Client: The target is a bacterial protein containing a GIY-YIG domain, with this sequence: MGTRQYWTYILVSGSGNAMYIGVTNDLERRIWEHRNGQGSEFARKYRATRLVYAEEYDNPNDAIAREKQLKGWRRERKNELVRTINPEFRDLMPSE
The binder is a nanobody, and its starting sequence is: EVQLVESGGGLVQAGGSLRLSCVASGITISGRNMAWYRQPPGNERDWVATILSRRTVYADSVKGRFTVSRDNAKNTLYLQMNSLEPEDTATYYCWDDRAEIWGQGTLVTVSS

Backbone model:
């Protein structure tokens, strides 16, 4: 069930205190799942549903490798990455 | 090897329009996260706008007046600036987050 596009993405909780990093081949569906309590146990527990960052890839292995890299970073470095393209931590997929 | 080169800056009267270009080499910009920043004289670099895949976000100060877009065939990112104000005077920079590089900048001066 693969598509040509893969995404490494970052969700934050409403307060911004919790951060979840994931990979998907369908970003819109995955964000919907997170927002409806059908995401990962970690994201559900901490209500991490605001999409603040995403990277697009043609190859799932590249997206997975990036996910692992980002998970190894300190929180401050992940925040810096997000700030370079989304300094206000706005929701990139608002429900409006 | 990776380079971003901004152009299209110049002197323009308040109320005018200008289109900036950022030509990339060494990378293919399709699908990449890229941003425009600006640095007013004597001040810090301020975020202006971002294109993230197919989504765009803008700083409140430019929303409705500026539009970011890209032309994948030309490997070029654009910033269309309308209704320019003297406060928009700055050196404008293009940024690519994956390569973590800036361009050299292009100066925009808006006279009243």
Where does it sit?

Consultant: On a mixed surface. One part is a strand, target Tyr53 to Tyr57, which carries the acids Glu55 and Glu56. Beside it, a helix ends at target Thr84 and Ile85 and runs into a loop with Pro87, Arg90, Leu92 and Met93. Target Leu27 and Glu28 lie on another helix nearby. The binder uses all three CDRs plus some framework residues. Both chains are numbered sequentially, so these are not standard antibody numbers. Nothing here has been measured at the bench: the structures and the effects on binding are all computed.

Client: Start with A35T, in CDR1. Ala35 only grazes target Thr84 and Ile85. Will A35T let the binder engage the target more strongly?

Consultant: No, far less strongly, by prediction, so the starting sequence remains the working design. Thr35 has the same marginal contact with Thr84 and Ile85. Nearby, binder Leu52 loses its packing against target Leu92, while Asn33 and Trp47 gain contacts. These shifts don't explain so large a drop.

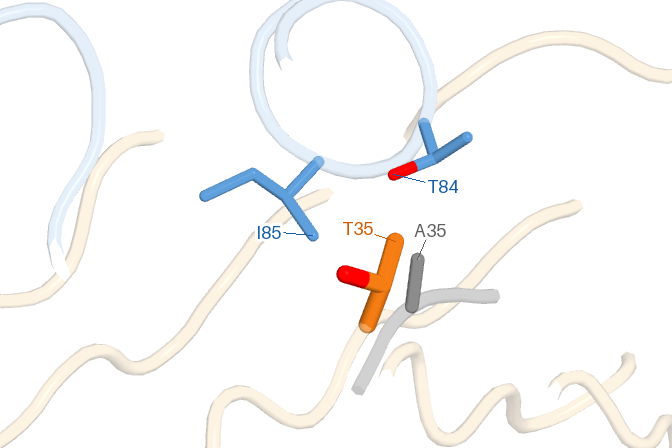
A35T close up, with the old side chain in gray, the new one in orange, and target residues Thr84 and Ile85 in blue. Only one of the repeated predictions is pictured each time, with dashes for its possible hydrogen bonds; the text follows the consensus of the predictions, so the two can differ.

Client: Next is N33D, also in CDR1. The Asn33 side chain hydrogen-bonds to the backbone of target Ala54. Assuming this mutant were built, would it beat the working design at binding the target?

Consultant: Probably not; it is predicted to fall far short, and Asn33 stays. The model finds no placement of this mutant that can be trusted, so there are no new contacts to read. One plausible reason is charge: Asp adds a negative group close to a strand that already carries Glu55 and Glu56.

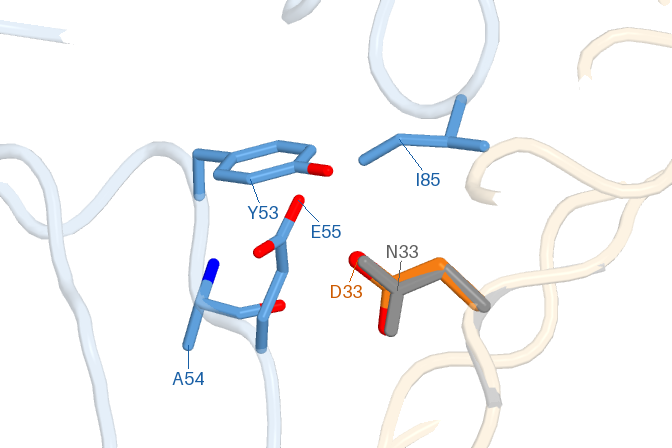
N33D, with the mutant laid onto the earlier design's pose, near target residues Tyr53, Ala54, Glu55 and Ile85.

Client: I'm deciding whether to order G31A. Gly31, in CDR1, has only a slight contact with target Glu56. Is the mutant expected to bind better or worse than the working design?

Consultant: Neither; it's predicted to be about the same, and the working design keeps Gly31. Ala31 does rest against Glu56, but a single methyl group is small, which probably limits what it can add.

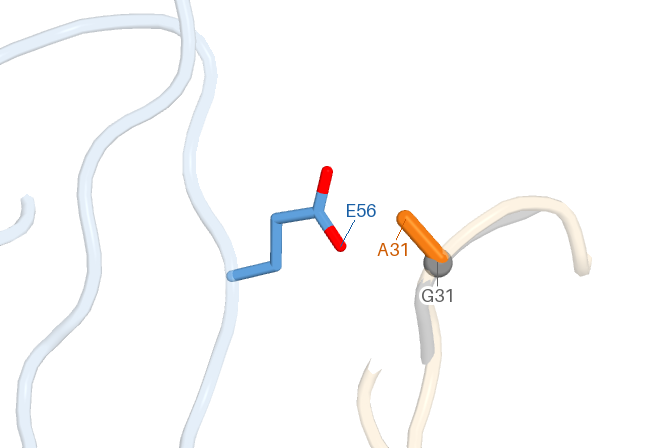
G31A close up, beside target residue Glu56.

Client: Now CDR3. The Arg98 side chain hydrogen-bonds to the backbone of target Glu56 and lies against target Tyr57. True or false: with R98F, the binder is no longer predicted to bind as well as the working design?

Consultant: True; it is predicted to bind far less well, so Arg98 stays. Again the model gives no reliable placement, and the new contacts are unknown. Phe is bulky and nonpolar, and it probably suits this acidic stretch of the target poorly.

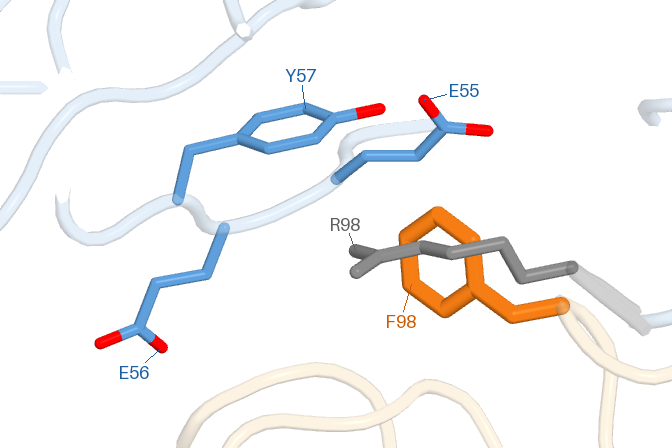
R98F close up, with target residues Glu55, Glu56 and Tyr57.

Client: Take a double mutant, T50S/R98Q. In CDR2, the Thr50 side chain hydrogen-bonds to the backbone of target Ile85 and also packs against that residue. Arg98 has the contacts we just covered. Will the pair let the binder engage the target more strongly?

Consultant: No, about as strongly, according to the prediction, and neither edit is carried forward. Ser50 keeps both of Thr50's contacts, as its hydroxyl group allows. Gln98 does little more than graze Glu56. Elsewhere, binder Arg54 forms a salt bridge with target Glu56, which may offset what Arg98 gave up. Because the edits came together, their separate effects can't be told apart.

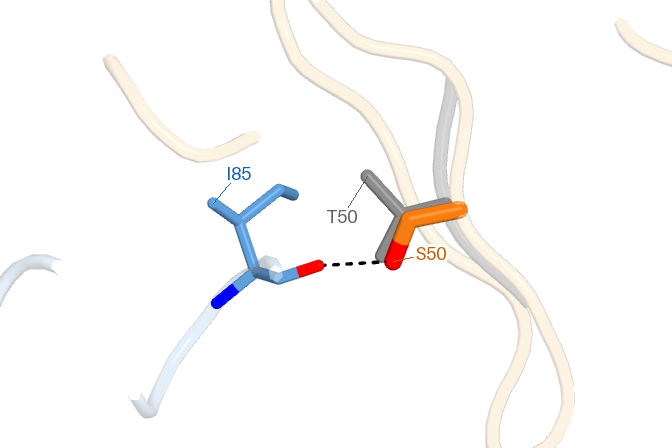
The T50S edit close up, beside target residue Ile85.

Client: R55F is also in CDR2. Arg55 forms a salt bridge with target Glu28, and its side chain hydrogen-bonds to the backbone of target Leu92 and packs against that residue. Assuming this mutant were built, would it beat the working design?

Consultant: Most likely, yes; binding is predicted to improve, and R55F joins the working design. Phe55 gives up the salt bridge and the hydrogen bond, but it packs against target Leu27, Leu51, Leu92 and Met93. The likely reason is that a large aromatic side chain suits this greasy patch better than a charged one.

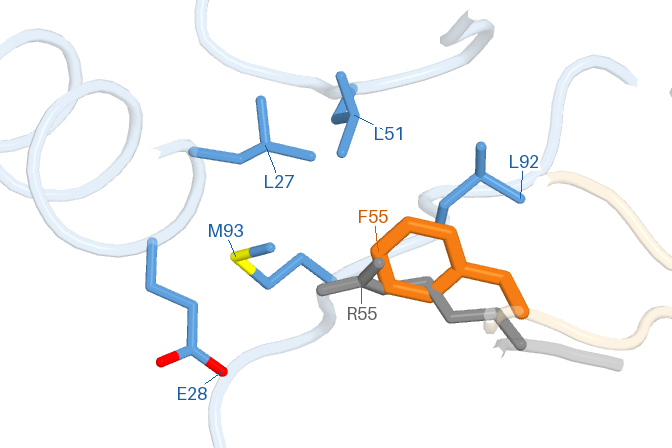
R55F close up, with target residues Leu27, Glu28, Leu51, Leu92 and Met93.

Client: I'm deciding whether to order D97R, in CDR3. Asp97 hydrogen-bonds to target Tyr53 and packs against target Ile85, but its negative charge sits close to target Glu55. Is the mutant expected to bind better or worse?

Consultant: Neither; the prediction puts it level, and Asp97 stays. Arg97 keeps the hydrogen bond to Tyr53, gains a salt bridge with Glu55, and packs against Tyr53, Leu81 and Ile85. It also brings its positive charge near target Arg66, and that repulsion may cancel some of the gain.

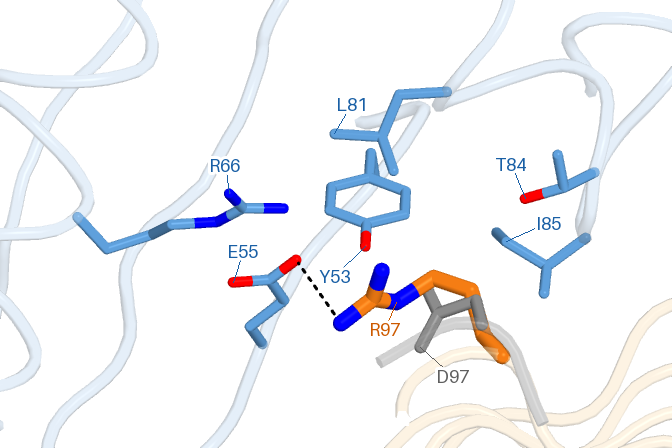
D97R close up, with target residues Tyr53, Glu55, Arg66, Leu81, Thr84 and Ile85.

Client: At the end of CDR2, Tyr58 hydrogen-bonds to target Arg90 through its own backbone. True or false: with Y58I, the binder is no longer predicted to bind as well as the working design?

Consultant: False; it is predicted to bind just as well, though no better, so Tyr58 stays. Ile58 makes the same backbone hydrogen bond to Arg90. That fits the result, since the one listed contact doesn't depend on the side chain.

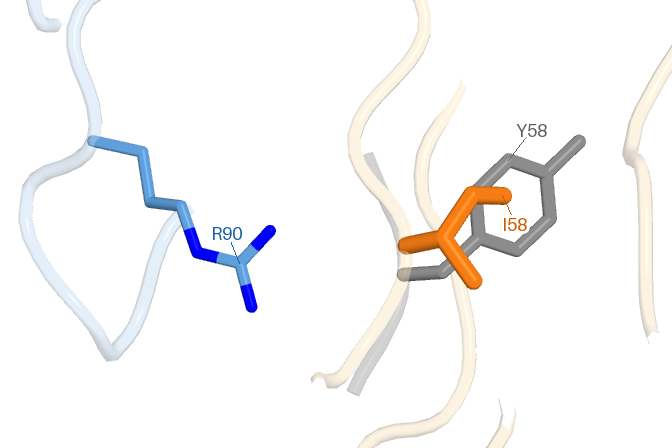
Y58I close up, beside target residue Arg90.

Client: L52I is a subtle edit in CDR2. In the current working design, Leu52 packs against target Tyr53, Ala54, Ile85 and Leu92. Will Ile let the binder engage the target more strongly?

Consultant: Yes, more strongly, by prediction, and L52I is carried forward. Ile52 still packs against Ala54, Ile85 and Leu92, though it leaves Tyr53. Binder Val57 now reaches Leu92, while Asn33 loses a hydrogen bond to Tyr53. With gains and losses this mixed, the contacts don't account for the improvement.

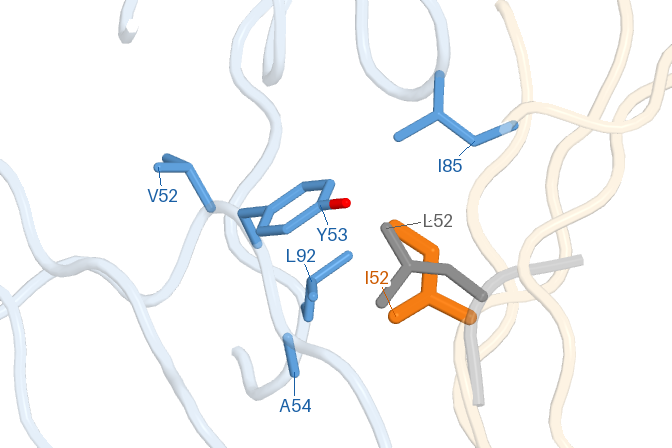
L52I close up, with target residues Val52, Tyr53, Ala54, Ile85 and Leu92.

Client: Another pair: M34F/T50L. Met34, in CDR1, just brushes target Ile85. Thr50 still has its side-chain hydrogen bond to the Ile85 backbone and its packing there. Assuming this mutant were built, would it beat the working design?

Consultant: Probably not; it is predicted to fall far short, and neither edit is kept. Phe34 touches Ile85 as lightly as Met34 did. Leu50 packs against Ile85 and Asn86, but it has no polar group to replace the lost hydrogen bond. That loss may be part of the problem, though the pair can't show how much either edit contributes.

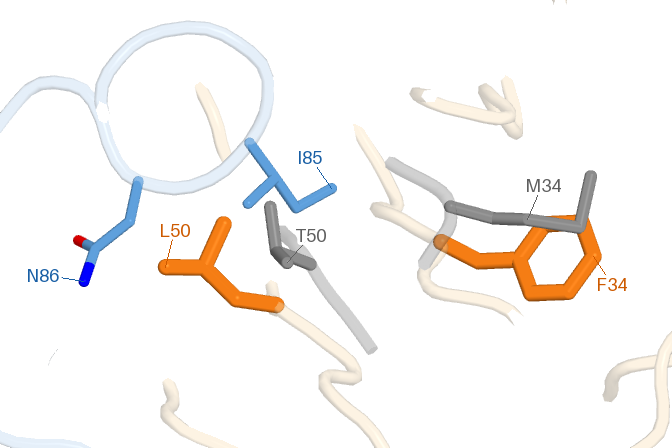
M34F/T50L close up, with target residues Ile85 and Asn86.

Client: Back to position 31, where Gly31 has only that slight contact with target Glu56. I'm deciding whether to order G31L. Is it expected to bind better or worse than the working design?

Consultant: Better; binding is predicted to improve, and G31L is carried forward. Leu31 lies across target Glu56, Tyr57 and Asp58, a wider reach than Ala31 had. The extra nonpolar surface probably helps. Binder Asn33 also hydrogen-bonds to target Tyr53 again.

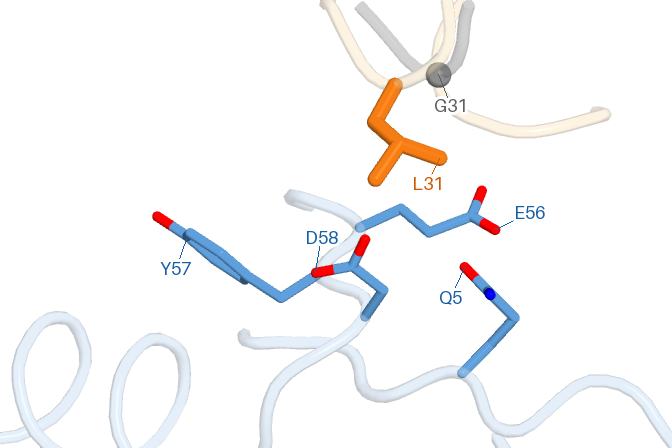
G31L close up, with target residues Gln5, Glu56, Tyr57 and Asp58.

Client: Phe55 now packs against target Leu27, Leu92 and Met93. True or false: with F55I, the binder is no longer predicted to bind as well as the working design?

Consultant: False; the two are predicted to be level, so Phe55 stays. Ile55 packs against Leu92 alone, probably because it is smaller, and binder Asn33 loses its contact with target Ile85. Why these losses cost nothing overall isn't clear from the contacts.

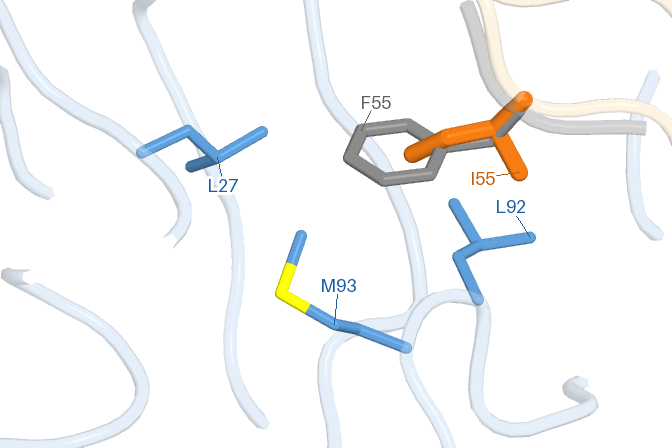
F55I close up, with target residues Leu27, Leu92 and Met93.

Client: Ser53, in CDR2, hydrogen-bonds to target Trp7 and Glu56 and packs against Glu56. Will S53D let the binder engage the target more strongly?

Consultant: No, far less strongly, by prediction, and Ser53 stays. The model offers no dependable placement, so the new contacts are unknown. The likely trouble is repulsion, because Asp would put a negative charge next to the negative Glu56.

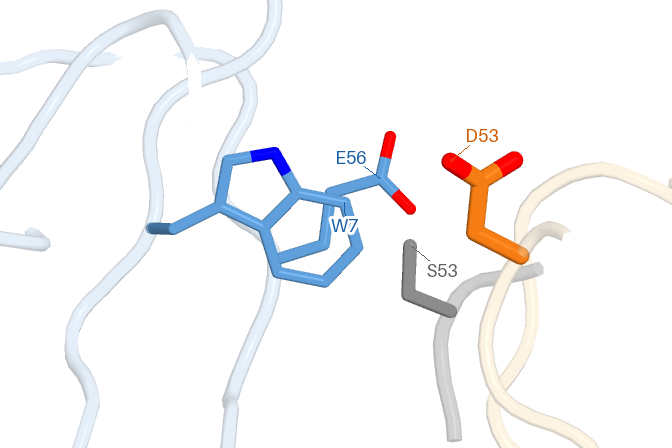
S53D close up, with target residues Trp7 and Glu56.

Client: What about T50I/S53A? Thr50 has its side-chain hydrogen bond to the Ile85 backbone and its packing there, and Ser53 has the contacts you just heard. Assuming this mutant were built, would it beat the working design?

Consultant: Probably not; the prediction has it falling far short, so both original residues stay. Ile50 packs against target Ile85 and Asn86 without the hydrogen bond. Ala53 is left with only faint contact with Trp7, Ala54 and Glu56. Both new side chains are nonpolar, and the lost hydrogen bonds are a likely cause, but the pair doesn't show which loss matters more.

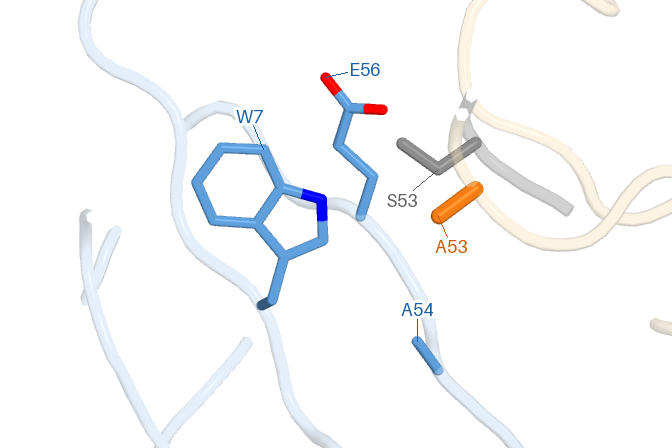
The S53A edit close up, with target residues Trp7, Ala54 and Glu56.

Client: I'm deciding whether to order S30R/V57L. Ser30, in CDR1, has no steady contact with the target, and Val57, in CDR2, only skims target Arg90 and Leu92. Is the mutant expected to bind better or worse?

Consultant: Better; binding is predicted to improve, and both edits are carried forward. Arg30 forms a salt bridge with target Asp58, and Leu57 packs against Asn86, Arg90 and Leu92. Opposite charges at one position and a larger nonpolar side chain at the other could both help, but the edits aren't tested apart.

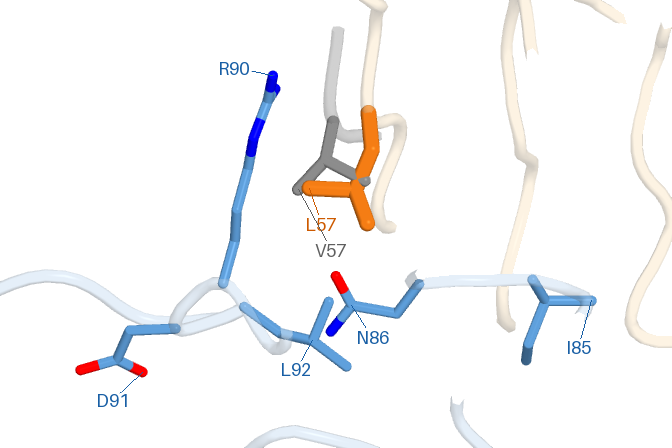
The V57L edit close up, with target residues Ile85, Asn86, Arg90, Asp91 and Leu92.

Client: Leu31 now packs against target Glu56 and Tyr57. True or false: with L31Y, the binder is no longer predicted to bind as well as the working design?

Consultant: False; it is predicted to bind just as well, but no better, so Leu31 stays. Tyr31 packs against target Gln5, Glu56 and Asp58, while binder Arg30 loses its salt bridge with Asp58. The new contacts may simply offset that loss.

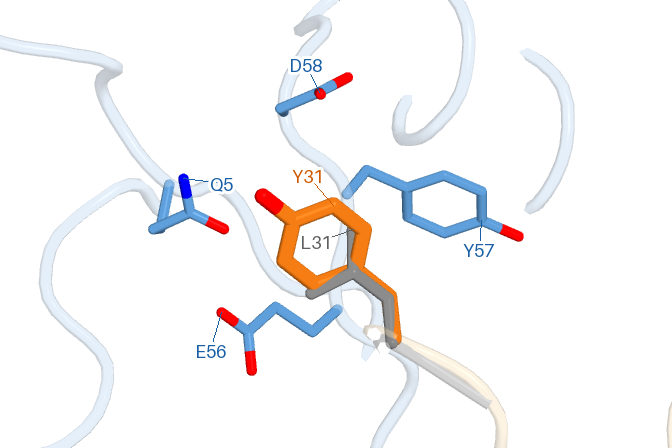
L31Y close up, with target residues Gln5, Glu56, Tyr57 and Asp58.

Client: So which design ends up best?

Consultant: The one carrying S30R, G31L, L52I, R55F and V57L. It is predicted to bind far better than the start, and its modelled interface is confident. Its sequence is: EVQLVESGGGLVQAGGSLRLSCVASGITIRLRNMAWYRQPPGNERDWVATIISRFTLYADSVKGRFTVSRDNAKNTLYLQMNSLEPEDTATYYCWDDRAEIWGQGTLVTVSS

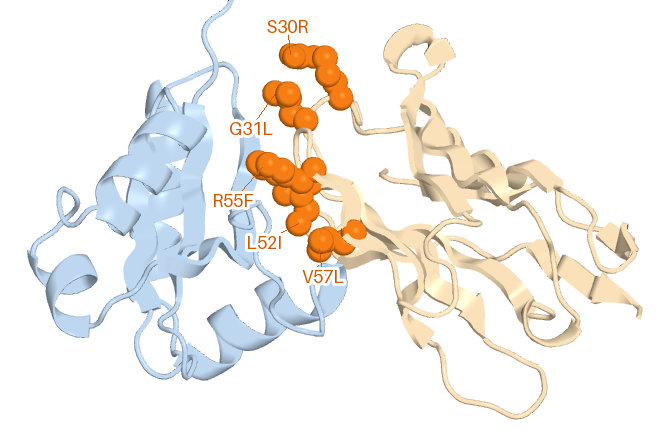
The whole final complex, with the target in pale blue, the binder in pale orange, and the side chains that differ from the start as orange spheres.

Client: What does this target want from a binder?

Consultant: The predictions favor matching each part of the surface. Against target Leu27, Leu92 and Met93, position 55 does well with a nonpolar side chain; Phe improves on Arg, and Ile holds level with Phe. Ile is favored at 52, and Leu at 57 may help, though it came with S30R. Position 31 wants more than a methyl group, and Leu and Tyr come out even there.

Near the target's acids, avoid adding negative charge: N33D and S53D are both predicted to be far worse. Keep Asn33 and Ser53, which hydrogen-bond to this strand. Arg30 may help by pairing with Asp58. At 98, avoid Phe; Gln is tolerated alongside T50S. Position 97 accepts either Asp or Arg.

At 50, keep a small side chain with a hydroxyl group. Thr and Ser both hold the bond to the Ile85 backbone, while Leu and Ile lose it in mutants that fall far behind, though each came with a second edit. Leave Ala35 alone, even though its contacts don't say why. Position 58 is more forgiving, since Tyr and Ile make the same backbone bond to Arg90.